A tryptophan midway along the helical binding face was the landmark of this target, an ESAT-6-like protein from Mycobacteriaceae. Both helices of the starting design, a 92-residue minibinder, rested against it. Nothing here was measured: structures and binding outcomes alike were computational predictions.

Target sequence: MDHLKVDPDVAFNTSRSVSNDAVELHEQLDSLQHDWDNLSRGWSGAASSAYSPLWAEWLDGATTLVDTLEELSRKVAAAAAQYVDQDGSAAASIDSTAVDLGL

Starting binder: MKKKKKEKKEKIIKELEEDAKNISDPFEGLFDDIKIKIDSFKKALKKPFKDGKSLEILIEELDDLIYLLYLLVDLANDFIKKFKKKIEKLKK

Here is the predicted structure of the unmutated complex.
């Protein structure tokens, strides 16, 4: 039988690290928005006006992707928790996981 | 004199548009790659909770996603620096 090759603690720590990175990325996106606002207001010429819609689309897409990354990091932690539970209680069924929350 | 100033301004604007095009294409490609990887990740989450190999793959994919997002932010920072330098040239 193959042994578990990934330490569940690695998955939990990776999920936490990525969540912290998502916070950092949000802060960097906020800083970029601030920089763009300052530059574009100080320059109201044709170049700024031509690029502003592309910048807005980029920032919105990037923000959405960072939000999605944060969601996926939590799902990795959930998957690691399920894997640990299944490994520790291989005979037990897990089909009642949603009902186990009791809320 | 006005003609020379207008021609210099038009040249810098054209350079900014070219820079925007050169940056926009890699951004679109990177956005698409990230979205494809996210979709693959979500499909993997539905199936393979049952072994450590599947969890290892999810961890590696998550690391790849964070790297790609930092790369995206780095590209945006480079564009801001280029844009700032060209705006400064337009002022003097």
């Amino acid at each position: 039988m193959d042994h578990l090759k990934v330490d569940p603690d690695v998955a939990f720590n990776t999920s936490r690290s990525v969540s912290n990175d998502a916070v950092e990325l949000h802060e960097q996106l906020d800083s970029l928005q601030h920089d763009w606002d300052n530059l574009s207001r100080g320059w109201s010429g044709a170049a700024s006006s031509a690029y502003s819609p592309l910048w807005a689309e980029w920032l919105d897409g990037a923000t959405t992707l960072v939000d999605t990354l944060e969601e996926l990091s939590r799902k990795v932690a959930a998957a690691a928790a399920q894997y640990v539970d299944q490994d520790g209680s291989a005979a037990a069924s897990i089909d009642s996981t949603a009902v186990d929350l009791g809320l | 004199m006005k003609k020379k100033k207008k021609e210099k301004k038009e040249k810098i604007i054209k350079e900014l548009e070219e820079d925007a095009k050169n940056i926009s294409d890699p951004f679109e490609g990177l956005f698409d790659d990230i979205k494809i990887k996210i979709d693959s990740f979500k499909k993997a989450l539905k199936k393979p909770f049952k072994d450590g190999k599947s969890l290892e793959i999810l961890i590696e994919e998550l690391d790849d996603l964070i790297y790609l997002l930092y790369l995206l932010v780095d590209l945006a920072n480079d564009f801001i620096k280029k844009f700032k330098k060209k705006i400064e040239k337009l002022k003097k």

That tryptophan was target Trp58. Each mutant was built from, and compared with, the best design so far, called the reference.

## Mutant 1: positions 45 and 55

Evaluated p.Leu45Tyr with p.Leu55Arg. Predicted verdict: a large loss. Binder Leu45, in helix 1, had leaned on target Lys75, while Leu55, in helix 2, had sat among target Val6, Ala11, Ala79, Ala80 and Tyr83. The mutant could not be placed reliably, so its contacts were unknown. A charge in that nonpolar pocket or a bulky ring at 45 could have been responsible. The starting design remained the reference.

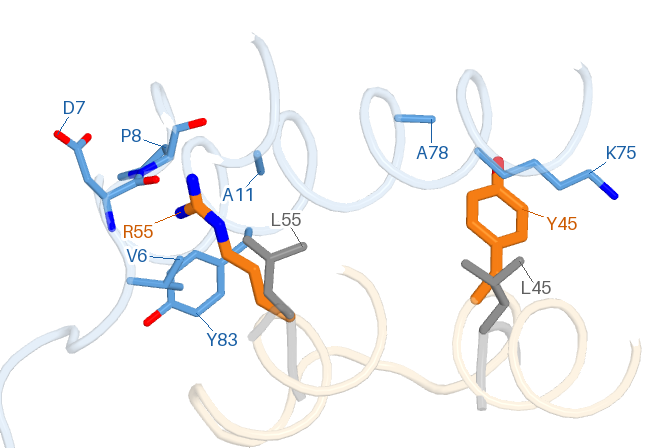
Mutations p.Leu45Tyr and p.Leu55Arg laid onto the reference pose near target Val6, Lys75 and Tyr83, with old side chains gray, new ones orange and target residues blue. In every panel, a dashed line is a polar contact in that particular model; only those that persist from model to model count as bonds in the text.

## Mutant 2: position 17

Following p.Glu17Phe, predicted binding to the target was reduced. Neither side chain made lasting contact from this helix 1 position. Farther away, binder Ala76 lost target Trp55 and binder Phe79 lost target Trp36, but nothing local explained the result. The mutation was dropped.

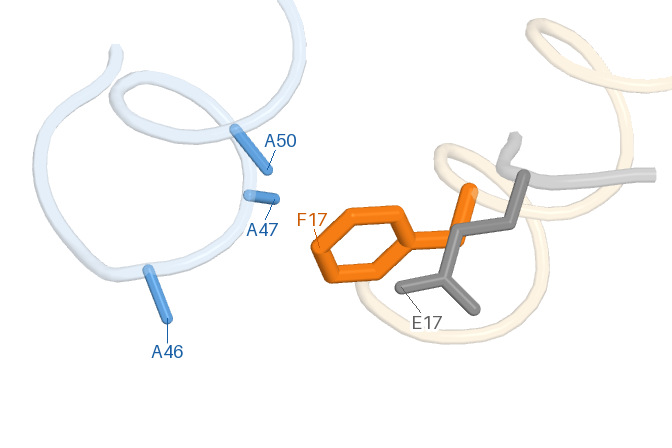
Mutation p.Glu17Phe with target Ala46, Ala47 and Ala50.

## Mutant 3: positions 27 and 79

Change: p.Phe27Gln with p.Phe79Gln. Effect on the binder's modelled hold: neither tighter nor looser. Binder Gln27 stayed against target Trp58 and added a hydrogen bond, whereas Gln79 gave up the ring's contacts with target Trp36, Tyr51 and Trp55. The effects may have cancelled, or both been small. Neither mutation was kept.

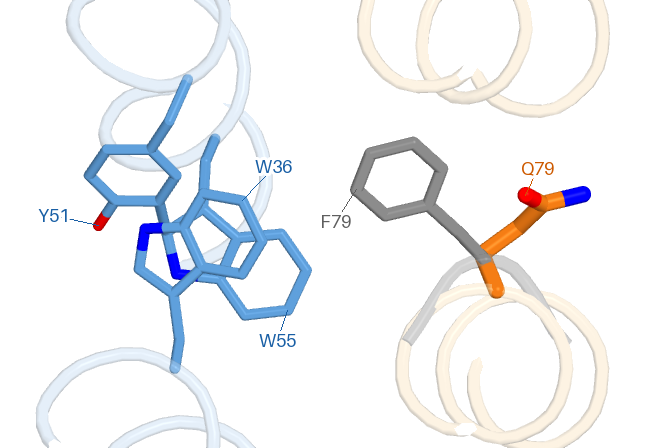
Mutation p.Phe79Gln with target Trp36, Tyr51 and Trp55.

## Mutant 4: positions 55 and 77

Evaluated p.Leu55Met with p.Asn77Lys. Predicted verdict: a gain. Binder Met55, flexible and still nonpolar, retained target Val6, Ala11 and Ala79, though not Ala80 or Tyr83. Along the same helix, Asn77 had only grazed target Leu32; the longer lysine lay against it and hydrogen-bonded to target Gln28. That bond plausibly helped, although neither mutation was tested alone. This mutant became the reference.

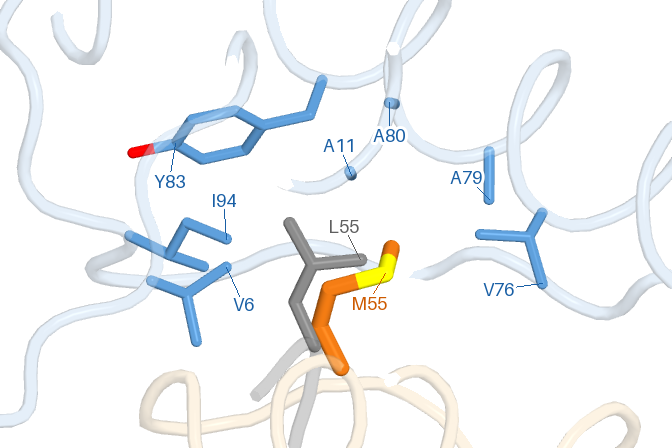
Mutation p.Leu55Met with target Val6, Ala11, Ala79, Ala80 and Tyr83.

## Mutant 5: positions 41, 52 and 66

Following p.Phe41Leu, p.Gly52Lys and p.Ile66Lys, computed binding was enhanced. Binder Leu41 kept target Leu72 but released Val76, and binder Lys52, like the glycine before it, only brushed the target's N-terminal loop. In helix 2, Ile66 had touched target Val18, Asp21 and Leu69. Lysine kept the latter two and formed a salt bridge with Asp21. Its hydrocarbon stem and charged tip appeared to suit this mixed surface, but the credit belonged to the trio, which entered the reference.

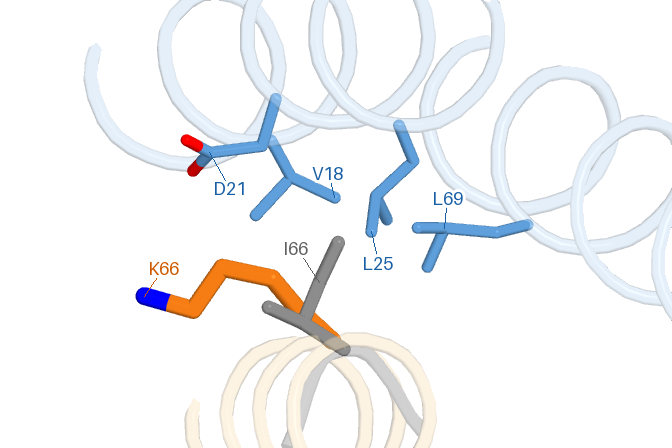
Mutation p.Ile66Lys with target Val18, Asp21, Leu25 and Leu69.

## Mutant 6: position 45

Change: p.Leu45Trp. Effect on the predicted hold: much looser. Leucine had contacted target Lys75 and Val76; tryptophan exchanged Val76 for Leu72. Despite gains along helix 2, nearby binder Ile38 lost target Leu72 and binder Phe49 lost target Tyr83. The large ring probably displaced its neighbours, a reading also consistent with the tyrosine in mutant 1. Leu45 stayed.

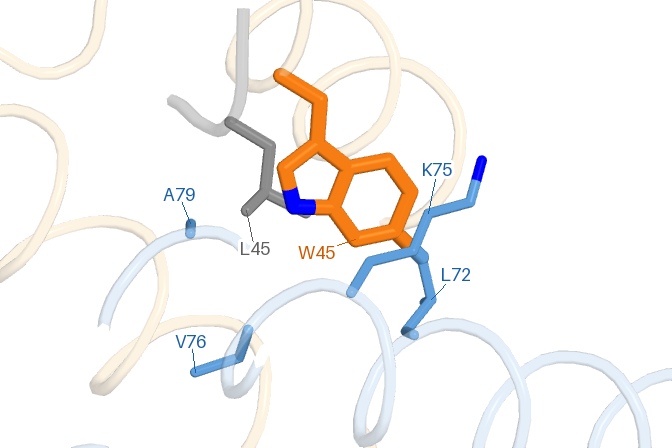
Mutation p.Leu45Trp with target Leu72, Lys75, Val76 and Ala79.

## Mutant 7: positions 49, 79 and 83

Evaluated p.Phe49Ile, p.Phe79Gln and p.Phe83Thr. Predicted verdict: neutral. In the binder's loop, Ile49 preserved contact with target Ala79 and Tyr83. Binder Gln79 left target Trp55 and merely skimmed Tyr51. Binder Thr83 lost target Trp36 but kept Leu39 and hydrogen-bonded to Tyr51, perhaps compensating for the reduced packing. The reference was unchanged.

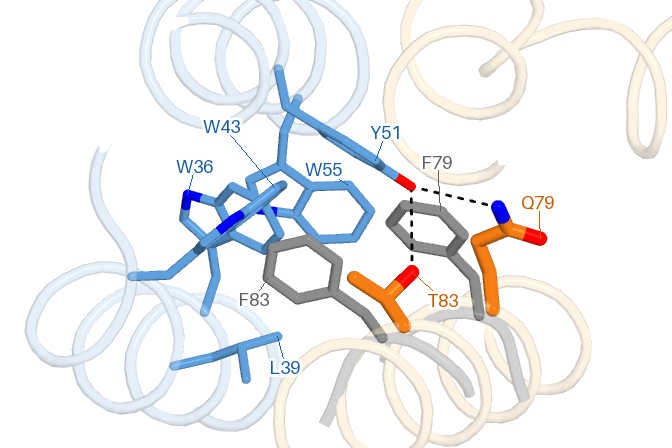
Mutations p.Phe83Thr and p.Phe79Gln with target Trp36, Leu39, Tyr51 and Trp55.

## Mutant 8: positions 38 and 51

Following p.Ile38Ala and p.Asp51Ile, predicted binding was sharply reduced. Binder Ile38 had covered target Thr68 and Leu72 from helix 1, and alanine scarcely reached them. Binder Ile51 met target Tyr83, whereas the aspartate had grazed target Val6. Lost hydrophobic packing was a likely cause, though replacing aspartate, which often stabilizes turns, might also have unsettled the binder's loop. Both were discarded.

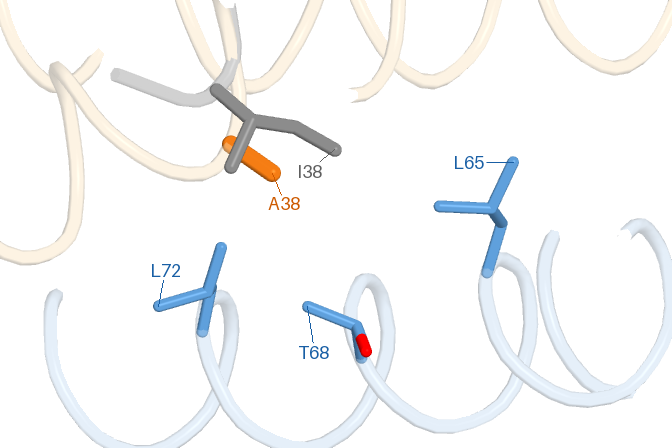
Mutation p.Ile38Ala with target Leu65, Thr68 and Leu72.

## Mutant 9: position 76

Change: p.Ala76Gly. Effect on the modelled hold: tighter. Alanine had pressed against target Trp58, while glycine made only glancing contact with target Leu32, Trp55 and Trp58. Binder Leu72 gained a backbone hydrogen bond to Trp58, and binder Leu16 traded target Trp43 and Tyr51 for Ala46. Glycine usually costs helix stability, but removing the methyl group may have let the tryptophan approach the backbone of helix 2. The mutation joined the reference.

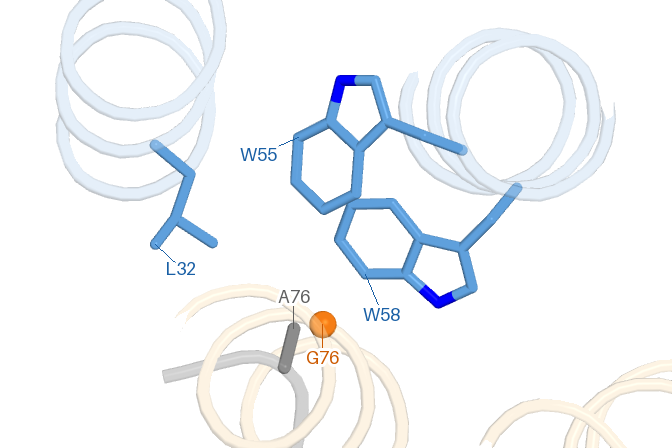
Mutation p.Ala76Gly with target Leu32, Trp55 and Trp58.

## Mutant 10: positions 59 and 65

Evaluated p.Ile59Val with p.Leu65Ile. Computed verdict: neutral. Binder Val59 still met target Ala11 and Thr14, and binder Ile65 still met target Leu69. These conservative swaps in helix 2 apparently supplied equivalent packing. Neither was adopted.

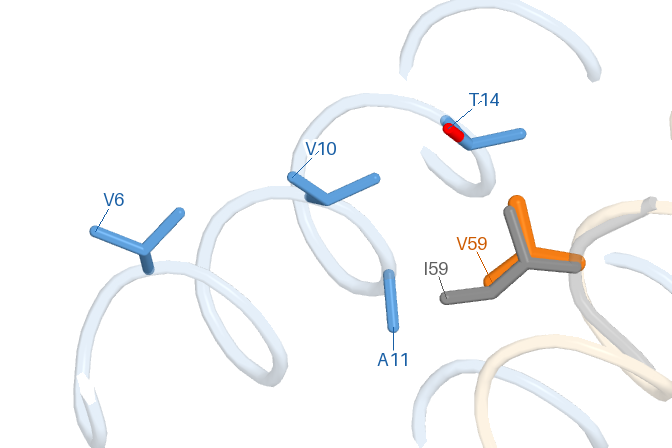
Mutation p.Ile59Val with target Val6, Val10, Ala11 and Thr14.

## Mutant 11: positions 49 and 83

Following p.Phe49Lys and p.Phe83Thr, predicted binding was essentially unaltered. Binder Lys49 abandoned target Ala79 and Tyr83, but the adjacent Lys50 took over both, suggesting an adaptable loop. Binder Thr83 retained target Trp36, Leu39 and Tyr51, exchanging Ser40 and Ala47 for Trp43. The reference stood.

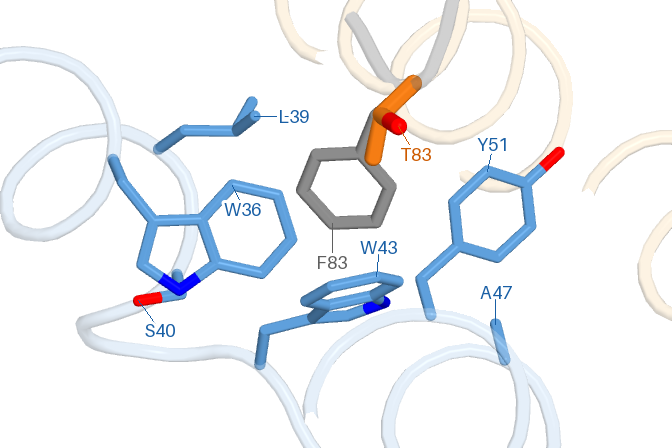
Mutation p.Phe83Thr with target Trp36, Leu39, Trp43 and Tyr51.

## Mutant 12: positions 49, 79 and 80

Change: p.Phe49Lys, p.Phe79Gln and p.Ile80Phe. Effect on the expected hold: looser. Binder Lys49 and Gln79 both disengaged from the target. Binder Ile80 had touched target Trp36 and Trp55, and phenylalanine additionally reached Leu32, Asp35 and Leu39. Because the first two mutations had appeared in neutral mutants, suspicion fell on Phe80, although this combination could not isolate it. None was kept.

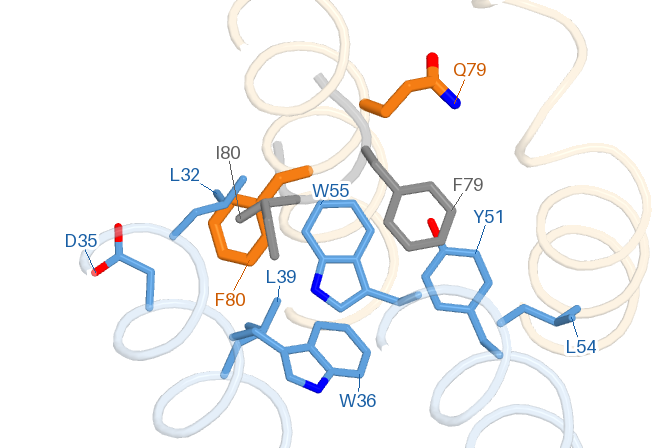
Mutations p.Ile80Phe and p.Phe79Gln with target Leu32, Trp36, Tyr51 and Trp55.

## Mutant 13: position 72

Evaluated p.Leu72Val. Predicted verdict: a loss. Binder Leu72 had nestled against target Trp58 and Ala62, with its backbone hydrogen-bonded to the tryptophan. Valine kept only a faint touch on Ala62. Shorter and branched close to the backbone, it seemed unable to support either interaction with Trp58. Leucine was retained.

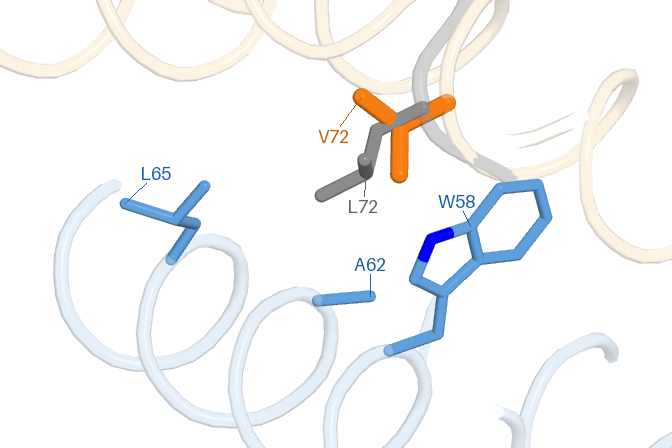
Mutation p.Leu72Val with target Trp58, Ala62 and Leu65.

## Mutant 14: position 70

Following p.Tyr70Phe, computed binding was about the same. Removing the hydroxyl cost a hydrogen bond to target Asp21, but the ring still lay across target Asp21, Glu24 and Leu25. The bond seemed dispensable, perhaps because binder Lys66 already paired with that acid. The reference kept tyrosine.

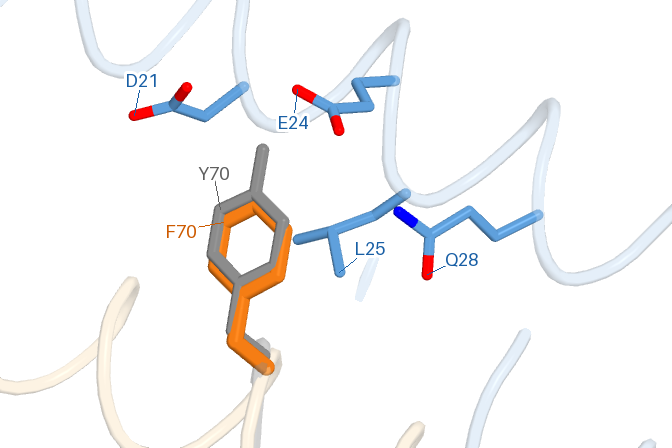
Mutation p.Tyr70Phe with target Asp21, Glu24, Leu25 and Gln28.

## Mutant 15: positions 17, 56 and 87

Change: p.Glu17Phe, p.Glu56Lys and p.Ile87Val. Effect on the predicted hold: neither tighter nor looser. Binder Glu17 by now touched target Ala50, and phenylalanine added Ser49. Binder Lys56 lost a marginal contact with target Val6, while binder Val87 kept target Trp43 but lost Leu39. The contrast with mutant 2 suggested that the effect of Phe17 depended on the surrounding sequence. None was carried forward.

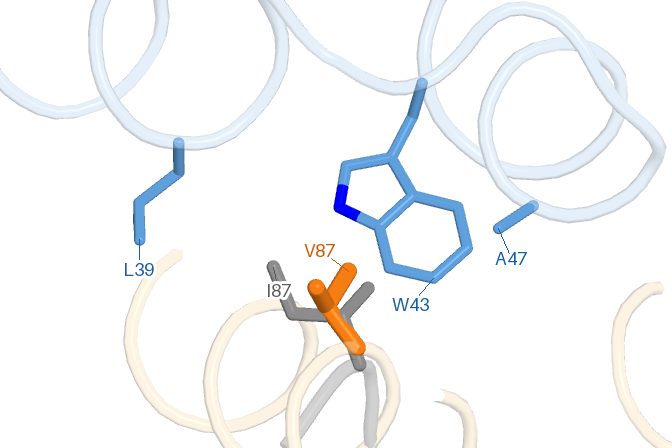
Mutation p.Ile87Val with target Leu39, Trp43 and Ala47.

## Mutant 16: positions 59 and 80

Evaluated p.Ile59Val with p.Ile80Phe. Predicted verdict: a loss. Binder Val59 preserved its contacts, as in the neutral mutant 10, leaving Phe80 the likelier cause. The ring again spread onto target Leu32, Asp35 and Leu39, and binder Ile13 and Leu16 again lost target Ala46. Extra bulk on helix 2 may therefore have shifted helix 1. Both mutations were dropped.

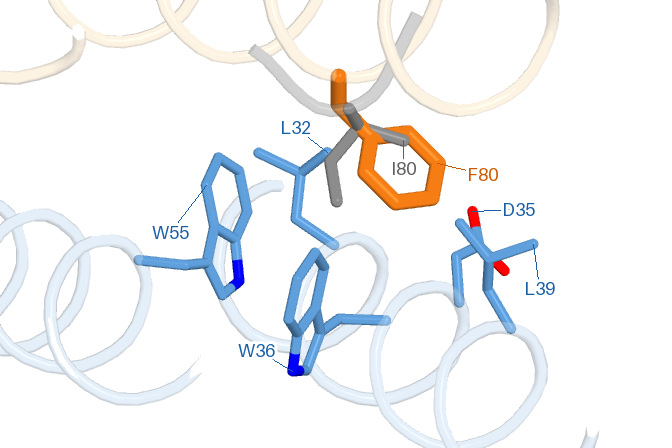
Mutation p.Ile80Phe with target Leu32, Asp35, Trp36, Leu39 and Trp55.

## What the predictions favored

The best design was mutant 9, predicted to bind far better than the start. It carried p.Phe41Leu, p.Gly52Lys, p.Leu55Met, p.Ile66Lys, p.Ala76Gly and p.Asn77Lys.

Final binder: MKKKKKEKKEKIIKELEEDAKNISDPFEGLFDDIKIKIDSLKKALKKPFKDKKSMEILIEELDDLKYLLYLLVDLGKDFIKKFKKKIEKLKK

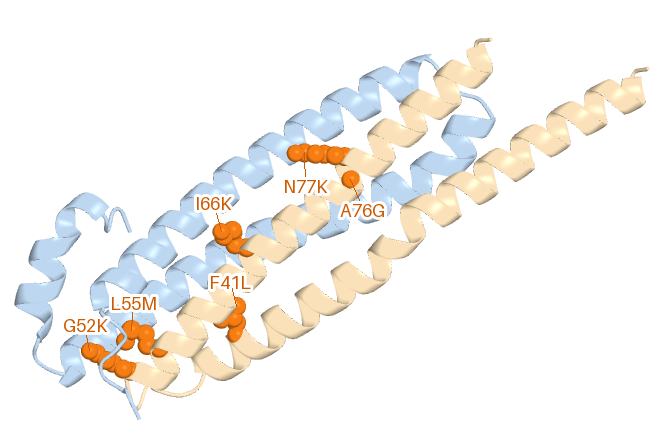
The final complex, with the target pale blue, the binder pale orange and side chains differing from the start as orange spheres.

The predictions favored a long, closely fitted hydrophobic face. Around target Trp58, they preferred leucine at binder position 72 and glycine at 76, the only improvement traced to a single mutation. Binder Phe31, Ile34, Leu62 and Leu69 lined the interface but were never varied. The favored combinations put methionine at binder position 55 in a nonpolar pocket, and lysines at 66 and 77 beside target Asp21 and Gln28.

Binder positions 49, 79 and 83 tolerated losing their rings in some combinations, and 59, 65, 70 and 87 accepted similar side chains. Medium-sized aliphatic residues were preferred at 38, 45 and 80. The predictions argued directly against tryptophan at 45 and valine at 72 and, less certainly because other mutations accompanied them, against alanine at 38, tyrosine at 45, arginine at 55 and phenylalanine at 80.